Minibinder design against a Parcubacteria CoA-binding domain-containing protein

The target is a CoA-binding domain-containing protein from the Parcubacteria group.

Target sequence: MEELESKNFIDKNFIYAVVGATNNQEKYGYKVLMDLKNKGFNVVPVNPKYQEVAGLTCYPALISLEERPDVVVLVLGEENAKKIVQNCIDSTLNKIWFQPGSEYDEAVALAQSAGFNIVTGKCIMEETKDINEISQPAFSG

Starting minibinder sequence: MEEKIQEVIRRARERNPEFSPEEIEHVARSDLRQHLEFGASIETTLRYAKMHLRRYRRRVAAAQ

Computed backbone of the complex, before any changes:
């Protein structure tokens, strides 16, 4: 299941919820959010600590989002990763991208046992490096 | 956790008088509880109460 191409998670029309996004520019959660934003992806930061991240409205939880995300990108510690995977199960948000450093065994196993589509072992910034600075459709436009 | 939920209920009722106590309690114990579990403050959670209440009301109407 994880060998489903990471390409199936990459679509300019998808909404990406970056859970763990932060205003600390030295942290991975900031870097991932900004990288995807600069490539023209529809991104939304999720972090209960912030009301705004990098000029974007930041939401305190996945369920507070105005639109359902297509992909949930995790940049989190172990305890929160498990909670967010459970929230995804409860809301049937079935595409989860675990960023390197967020691939905790129990959280990954929980998502796998639910039959979810997941990515581990790959950085979304690297997997989207072929997308230039201007927007271009990945699957539809 | 129960103490936080009770405080959310009380304050959400004050801020959202157009919604019934039953609607407020349901949303507080479902949607708003998830905010609290992920680490949102009570004040941050309350900022989203009306949105969740409106969504809940729409879901109930659609189920008719």
């Amino acid at each position: 299941m994880e060998e489903l191409e990471s390409k199936n998670f990459i679509d300019k029309n998808f909404i990406y919820a970056v859970v763990g996004a932060t205003n600390n520019q030295e942290k991975y959660g900031y870097k991932v959010l900004m990288d995807l934003k600069n490539k023209g992806f529809n991104v939304v930061p999720v972090n209960p600590k912030y009301q705004e991240v990098a000029g974007l409205t930041c939401y305190p939880a996945l369920i507070s989002l105005e639109e359902r995300p297509d992909v949930v990108v995790l940049v989190l510690g172990e305890e929160n990763a498990k909670k967010i995977v459970q929230n995804c199960i409860d809301s049937t948000l079935n595409k989860i991208w675990f960023q390197p450093g967020s691939e905790y065994d129990e959280a990954v196993a929980l998502a796998q046992s639910a039959g979810f589509n997941i990515v581990t072992g790959k950085c979304i910034m690297e997997e989207t490096k072929d997308i230039n600075e201007i927007s271009q459709p990945a699957f539809s436009g | 956790m129960e103490e936080k939920i009770q405080e959310v209920i009380r304050r959400a009722r004050e801020r959202n008088p157009e919604f019934s106590p039953e609607e407020i309690e349901h949303v507080a114990r479902s949607d708003l509880r998830q905010h609290l579990e992920f680490g949102a403050s009570i004040e941050t959670t309350l900022r989203y109460a009306k949105m969740h209440l409106r969504r809940y009301r729409r879901r109930v109407a659609a189920a008719q």

All structures and binding effects here are model predictions, and experiments might show something different.

The first mutant changes tyrosine 48 to histidine and arginine 55 to aspartate, both in the binder's third helix. It is predicted to bind far more weakly than the starting design, and neither edit is kept. Tyr48 lies against the target's Tyr59, Pro60 and Ser64, while Arg55 hydrogen bonds to the target backbone at Ile63, Leu65 and Glu66. The model cannot place the mutant reliably. Histidine offers a smaller ring, and aspartate cannot donate hydrogen bonds to backbone carbonyls, so either edit could be responsible.

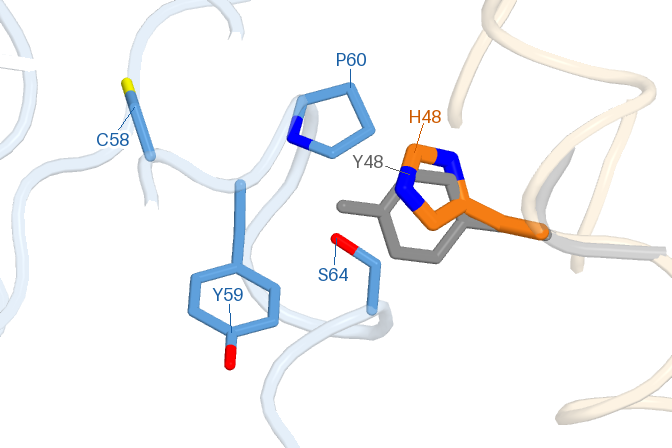
Tyrosine 48 to histidine, laid onto the earlier pose near target Tyr59, Pro60 and Ser64, with the old side chain gray, the new one orange and target residues blue. Each close-up shows one of several predicted models, with close polar atoms joined by dashes; some don't hold up in repeat predictions, and the text doesn't count them.

Changing glutamine 34 to serine, in the binder's second helix, gives a large predicted loss, so the starting design stays. Gln34 rests on the target's Ile63, and the serine mutant has no dependable docked structure. Serine is also polar but much shorter, and probably cannot cover the isoleucine as the carbon chain of glutamine does.

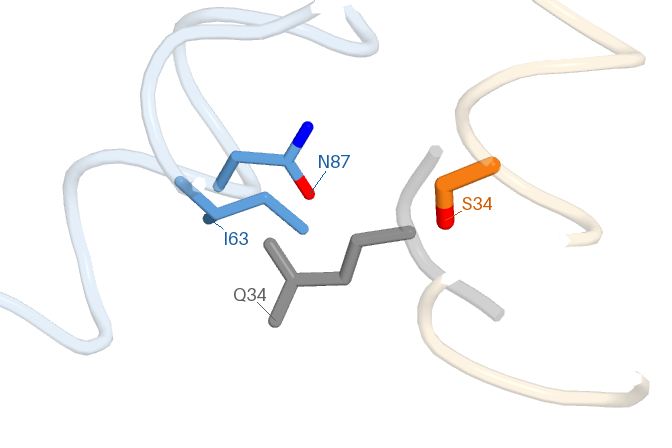
Glutamine 34 to serine, with target Ile63 and Asn87.

With alanine 40 changed to arginine in a binder loop, the design is much less likely to bind, by the model, and the edit is dropped. Ala40 only grazes the target's Pro48 and Pro60. The mutant's placement is uncertain, but a long, charged side chain may be hard to fit beside two nonpolar proline rings.

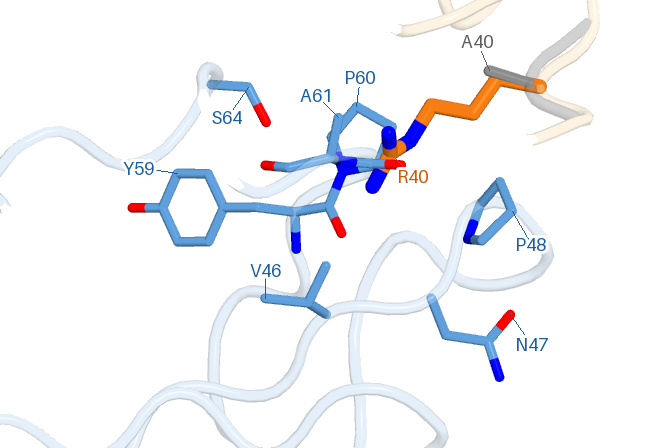
Alanine 40 to arginine, laid onto the earlier pose near target Pro48, Tyr59 and Pro60.

Arginine 47 to leucine, in the binder's third helix, ranks worse than the starting design and is set aside. Arg47 makes only a glancing contact with the target's Gln51, yet with leucine the model no longer settles on a binding position. So light a contact does not readily explain the loss.

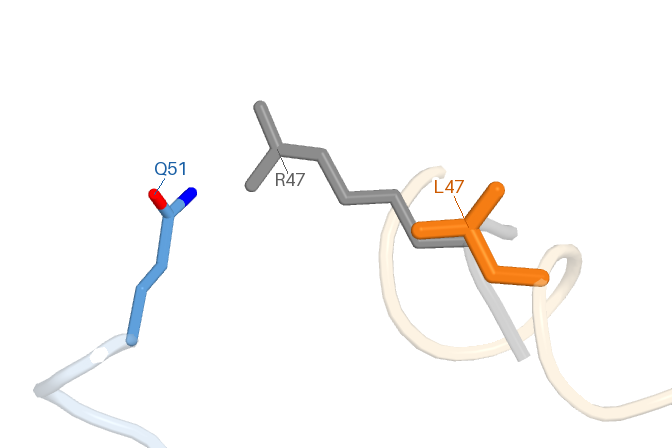
Arginine 47 to leucine, with target Gln51.

The next mutant pairs glutamate 37 to threonine, in the binder's second helix, with arginine 55 to tyrosine. Predicted binding is far weaker, and the starting design remains the best design so far. Glu37 has a backbone hydrogen bond to the target's Lys83, and Arg55 bonds to the target backbone around Ile63. No trustworthy complex emerges for the mutant. Threonine is less suited to a helix than glutamate, and tyrosine lacks arginine's several hydrogen bond donors, but the two effects cannot be separated.

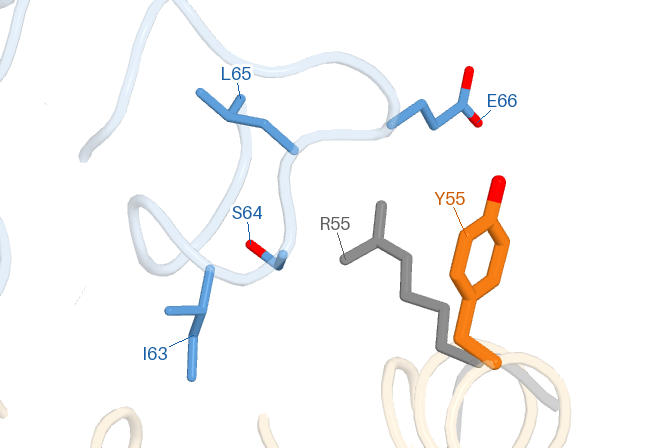
Arginine 55 to tyrosine, laid onto the earlier pose near target Ile63, Ser64, Leu65 and Glu66.

Histidine 35 to leucine and phenylalanine 38 to valine are made together in the binder's second helix. This mutant is predicted to bind far more tightly and becomes the best design so far, carrying both edits forward. Leu35 keeps the histidine's contacts with the target's Pro60 and Ala61 and adds Ile63, all nonpolar partners that suit an aliphatic side chain. Phe38 presses against the target's Val19, Pro48, Asn80 and Ile84, whereas Val38 only brushes that area. Elsewhere, the binder's His52 gains a hydrogen bond to the target's Ser64. Less bulk at position 38 may let the helices seat better, though neither edit can be credited alone.

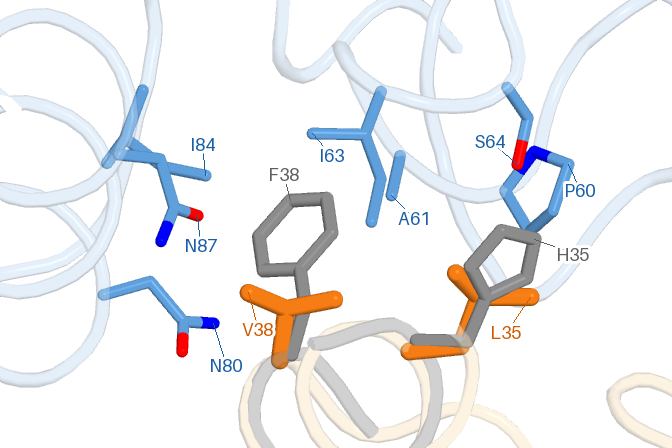
Phenylalanine 38 to valine and histidine 35 to leucine, with target Pro60, Ala61, Ile63, Asn80 and Ile84.

Changing the binder's tyrosine 48 to tryptophan brings a predicted gain, and this mutant takes over as the best design so far. Trp48 still lies on the target's Tyr59 and Pro60 but gives up the tyrosine's contact with Ser64. The binder also loses the contacts of Leu35 with target Ile63 and of Thr44 with target Pro60. The gain therefore does not come from touching more residues. A plausible reason is that the broad indole ring covers the tyrosine and proline of this target loop better.

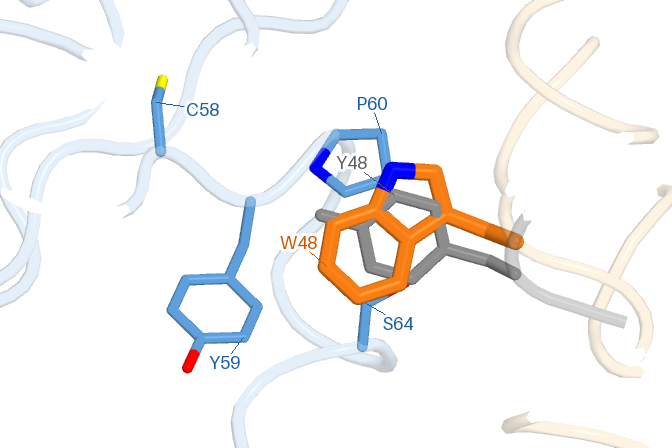
Tyrosine 48 to tryptophan, with target Cys58, Tyr59, Pro60 and Ser64.

Arginine 55 to glutamine, made alone in the binder, ranks far worse and is not kept. In the best design so far, Arg55 hydrogen bonds to the backbone of the target's Ile63, while Gln55 hardly reaches that residue. Glutamine can donate hydrogen bonds too, but it is shorter and uncharged, which suggests that this site needs arginine's reach and perhaps its charge.

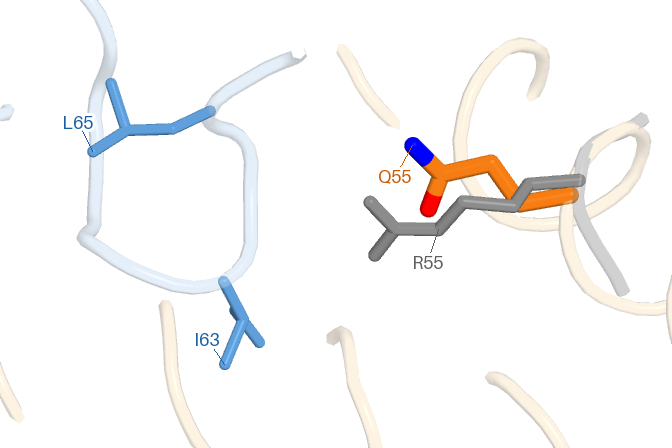
Arginine 55 to glutamine, with target Ile63 and Leu65.

Another mutant changes the binder's leucine 35 to phenylalanine and valine 38 to phenylalanine. The result is a large predicted loss, and both edits are discarded. Phe35 adds the target's Ile63 to the leucine's contacts with Pro60 and Ala61. Where Val38 sits against the target's Ile84, Phe38 also reaches Val19, Pro48, Leu76 and Asn80, and the binder's Trp48 picks up target Ser64. The wider contact does not pay off, possibly because the rings crowd the interface or shift the helix from its preferred position.

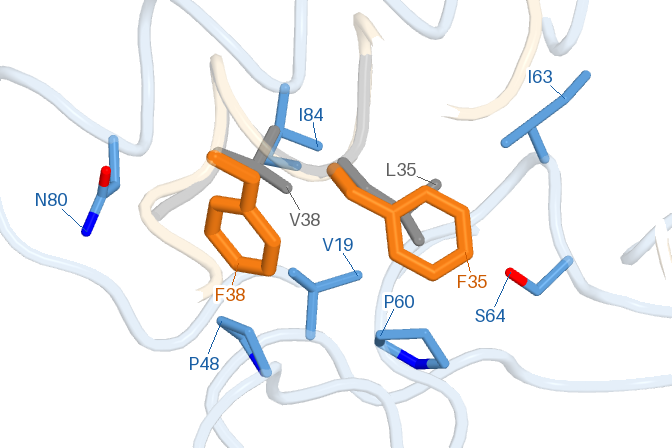
Valine 38 to phenylalanine and leucine 35 to phenylalanine, with target Val19, Pro48, Pro60, Ile63, Asn80 and Ile84.

Leucine 35 to histidine with valine 38 to phenylalanine restores the binder's starting residues at both positions while keeping Trp48. Predicted binding is much weaker, so Leu35 and Val38 stay. His35 touches the target's Pro60 and Ala61 just as leucine does, and Phe38 again spreads from Ile84 to Val19, Pro48, Leu76 and Asn80. The binder's Trp48 gains target Ser64, but His52 loses its hydrogen bond to that serine. Phe38 is common to this mutant and the previous one, which casts suspicion on it, although position 35 changes in both.

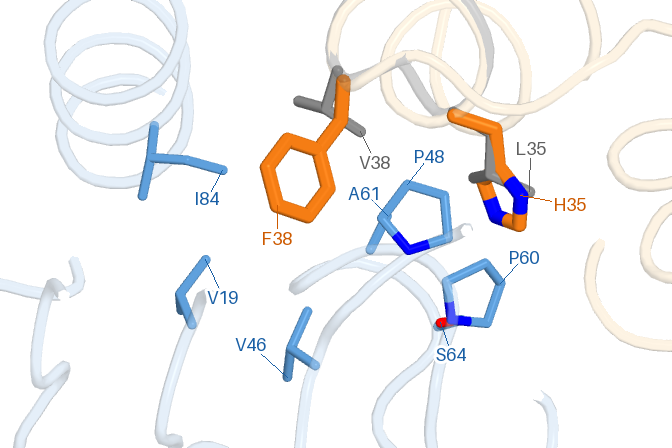
Valine 38 to phenylalanine and leucine 35 to histidine, with target Val19, Pro48, Pro60, Ala61 and Ile84.

Combining glutamine 34 to arginine with glutamate 37 to aspartate in the binder's second helix makes the design less likely to bind, by the model. Neither edit is carried forward. Arg34 stays on the target's Ile63 and forms a salt bridge with Asp90. Asp37, however, loses the glutamate's backbone hydrogen bond to the target's Lys83 and is left scarcely in contact. That loss, or aspartate's poorer fit in a helix, may outweigh the salt bridge, but the arginine could also be unhelpful itself.

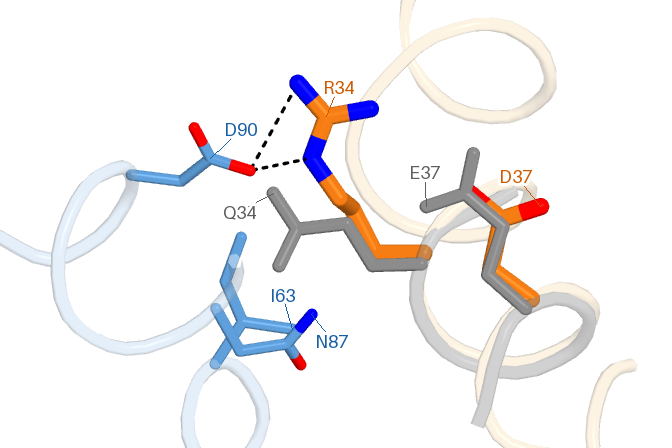
Glutamine 34 to arginine and glutamate 37 to aspartate, with target Ile63, Asn87 and Asp90.

For the binder's glutamine 34 to glutamate, the outcome is a predicted loss, and glutamine is retained. Glu34 has nearly the same shape and still lies on the target's Ile63, but it puts a negative charge close to the target's Asp90. Repulsion between the two is a likely cause.

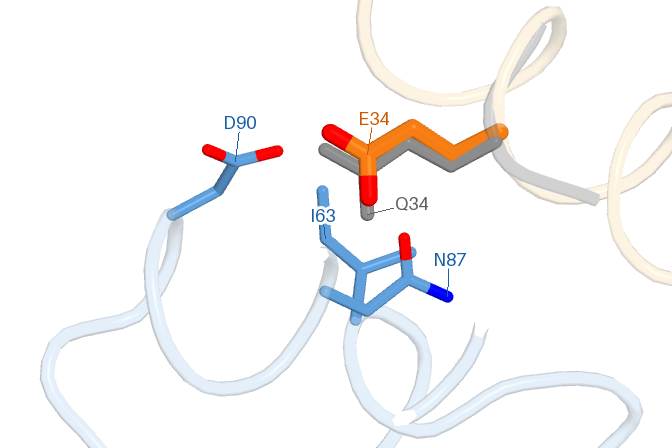
Glutamine 34 to glutamate, with target Ile63, Asn87 and Asp90.

The mutant with glutamine 34 changed to histidine is predicted to bind more weakly, leaving the best design so far unchanged. The binder's His34 keeps the contact with the target's Ile63 and adds both packing and a hydrogen bond with Asn87. These contacts do not account for the result. Taken together, the edits here suggest a preference for a side chain that is neutral, flexible and long enough to cover Ile63.

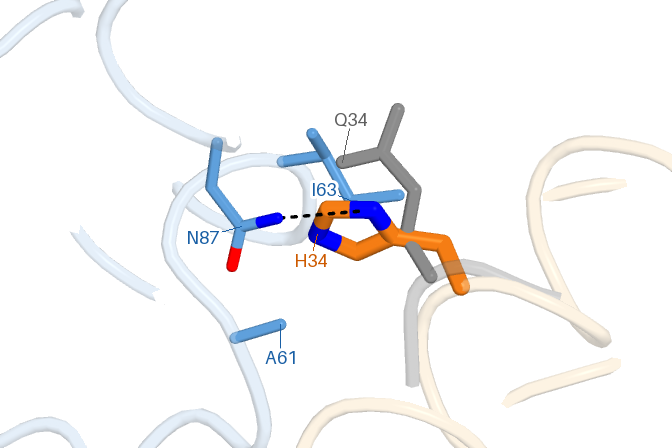
Glutamine 34 to histidine, with target Ala61, Ile63 and Asn87.

Arginine 47 to methionine and arginine 55 to phenylalanine, both in the binder's third helix, together rank far worse and are dropped. In the best design so far, Arg47 leans on the target's Gln51 and Arg55 bonds to the backbone of Ile63. The model finds no convincing arrangement for the mutant. Both edits put a nonpolar side chain opposite a polar group, and phenylalanine cannot make the backbone hydrogen bond, but their shares of the loss are unknown.

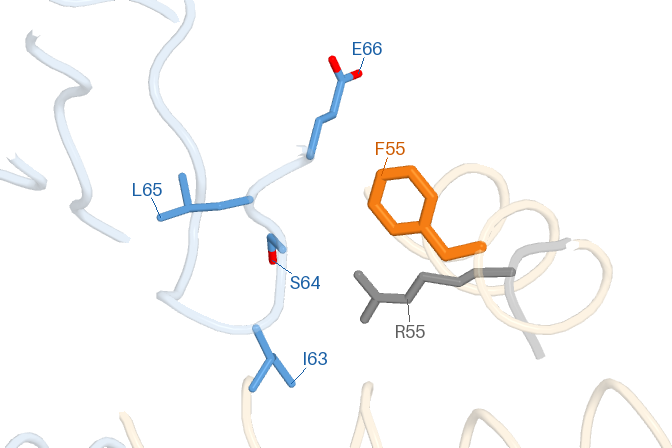
Arginine 55 to phenylalanine, with target Ile63, Ser64, Leu65 and Glu66.

When the binder's tryptophan 48 is changed to methionine, predicted binding is far weaker, and tryptophan stays. Met48 holds on to the target's Pro60 but loses Tyr59, and a regained contact between the binder's Thr44 and Pro60 does not compensate. Hydrophobicity alone seems insufficient here. The position appears to need a large, flat ring that spans both target residues.

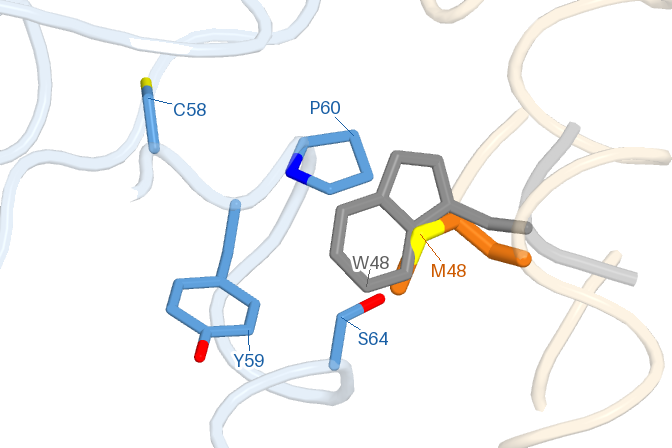
Tryptophan 48 to methionine, with target Cys58, Tyr59, Pro60 and Ser64.

Valine 38 to phenylalanine is next paired with arginine 55 to valine in the binder. The mutant is much less likely to bind, by the model, and is not adopted. The edits replace the small side chain on the target's Ile84 and remove the hydrogen bond donor facing the Ile63 backbone, and the resulting complex is too uncertain to read. Both changes resemble earlier losing ones, so either could contribute.

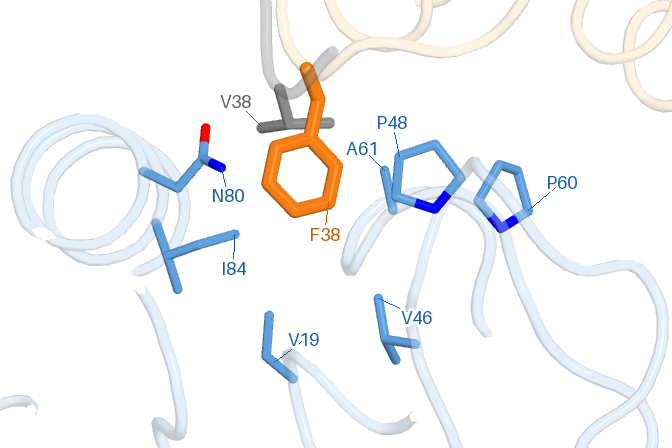
Valine 38 to phenylalanine, with target Val19, Pro48, Pro60, Asn80 and Ile84.

Changing the binder's alanine 40 to phenylalanine and arginine 55 to isoleucine produces a large predicted loss, so neither edit is kept. Ala40 sits in a loop just within reach of the target's Pro48, and Arg55 bonds to the Ile63 backbone. The mutant cannot be docked with confidence. Losing the arginine could be enough to explain this, so the mutant says little about whether a ring fits at position 40.

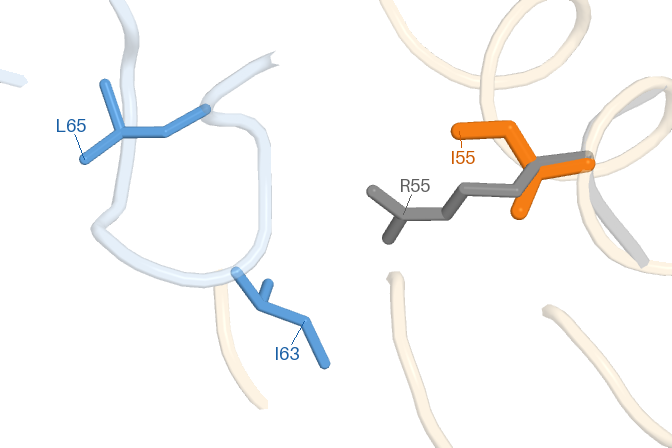
Arginine 55 to isoleucine, laid onto the earlier pose near target Ile63 and Leu65.

Methionine 51 to tryptophan, in the binder's third helix, is predicted to bind far more weakly and is discarded. Met51 lies against the target's Ser64, and with tryptophan the binding position becomes uncertain. A bulky, rigid ring may not fit where the slender methionine does, close to the hydrogen bond between the binder's His52 and that same serine.

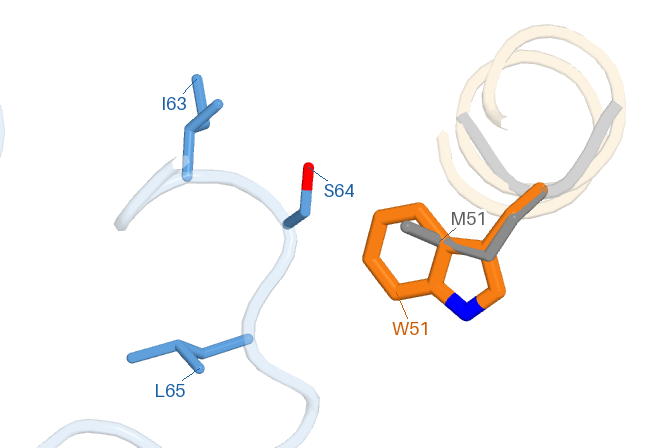
Methionine 51 to tryptophan, laid onto the earlier pose near target Ile63, Ser64 and Leu65.

The best design overall carries three edits: histidine 35 to leucine, phenylalanine 38 to valine and tyrosine 48 to tryptophan. It ranks far better than the starting design, and its interface is modelled with confidence.

Final sequence: MEEKIQEVIRRARERNPEFSPEEIEHVARSDLRQLLEVGASIETTLRWAKMHLRRYRRRVAAAQ

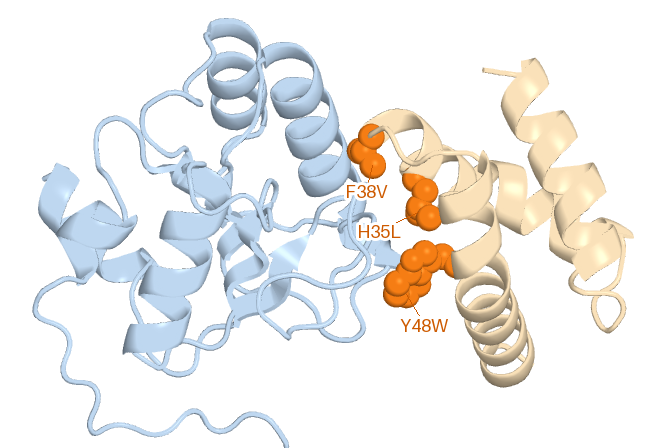
The whole final complex, with the target pale blue, the binder pale orange and the side chains that differ from the start as orange spheres.

The predictions favor a binder that covers the target's stretch from Tyr59 to Ser64 and the neighboring helix bearing Lys83 and Ile84. For packing, they favor a large aromatic ring at binder position 48, tryptophan being the best tried, over target Tyr59 and Pro60. They also favor the aliphatic pair of Leu35 on target Pro60 and Ala61 and a small Val38 on target Ile84, and a flexible Met51 on target Ser64.

Among the binder's polar residues, the predictions favor a long hydrogen bond donor, Arg55, at the target's Ile63 backbone, since every mutant that replaces it ranks far worse. They also favor a neutral Gln34 on Ile63 and keeping Arg47 beside target Gln51. Glu37 bonds to target Lys83, though it is only ever edited alongside another position. The binder's Asp31 on Ile63 and His52, bonded to Ser64, complete the interface and are never edited.

The predictions argue against shortening binder position 34 or giving it a negative charge near target Asp90, against methionine at position 48, and against arginine at position 40 or tryptophan at position 51. Phenylalanine at position 38 is also suspect, though it is never tested alone. Extra contacts are a poor guide on this target, as several mutants add them and are still predicted to bind more weakly.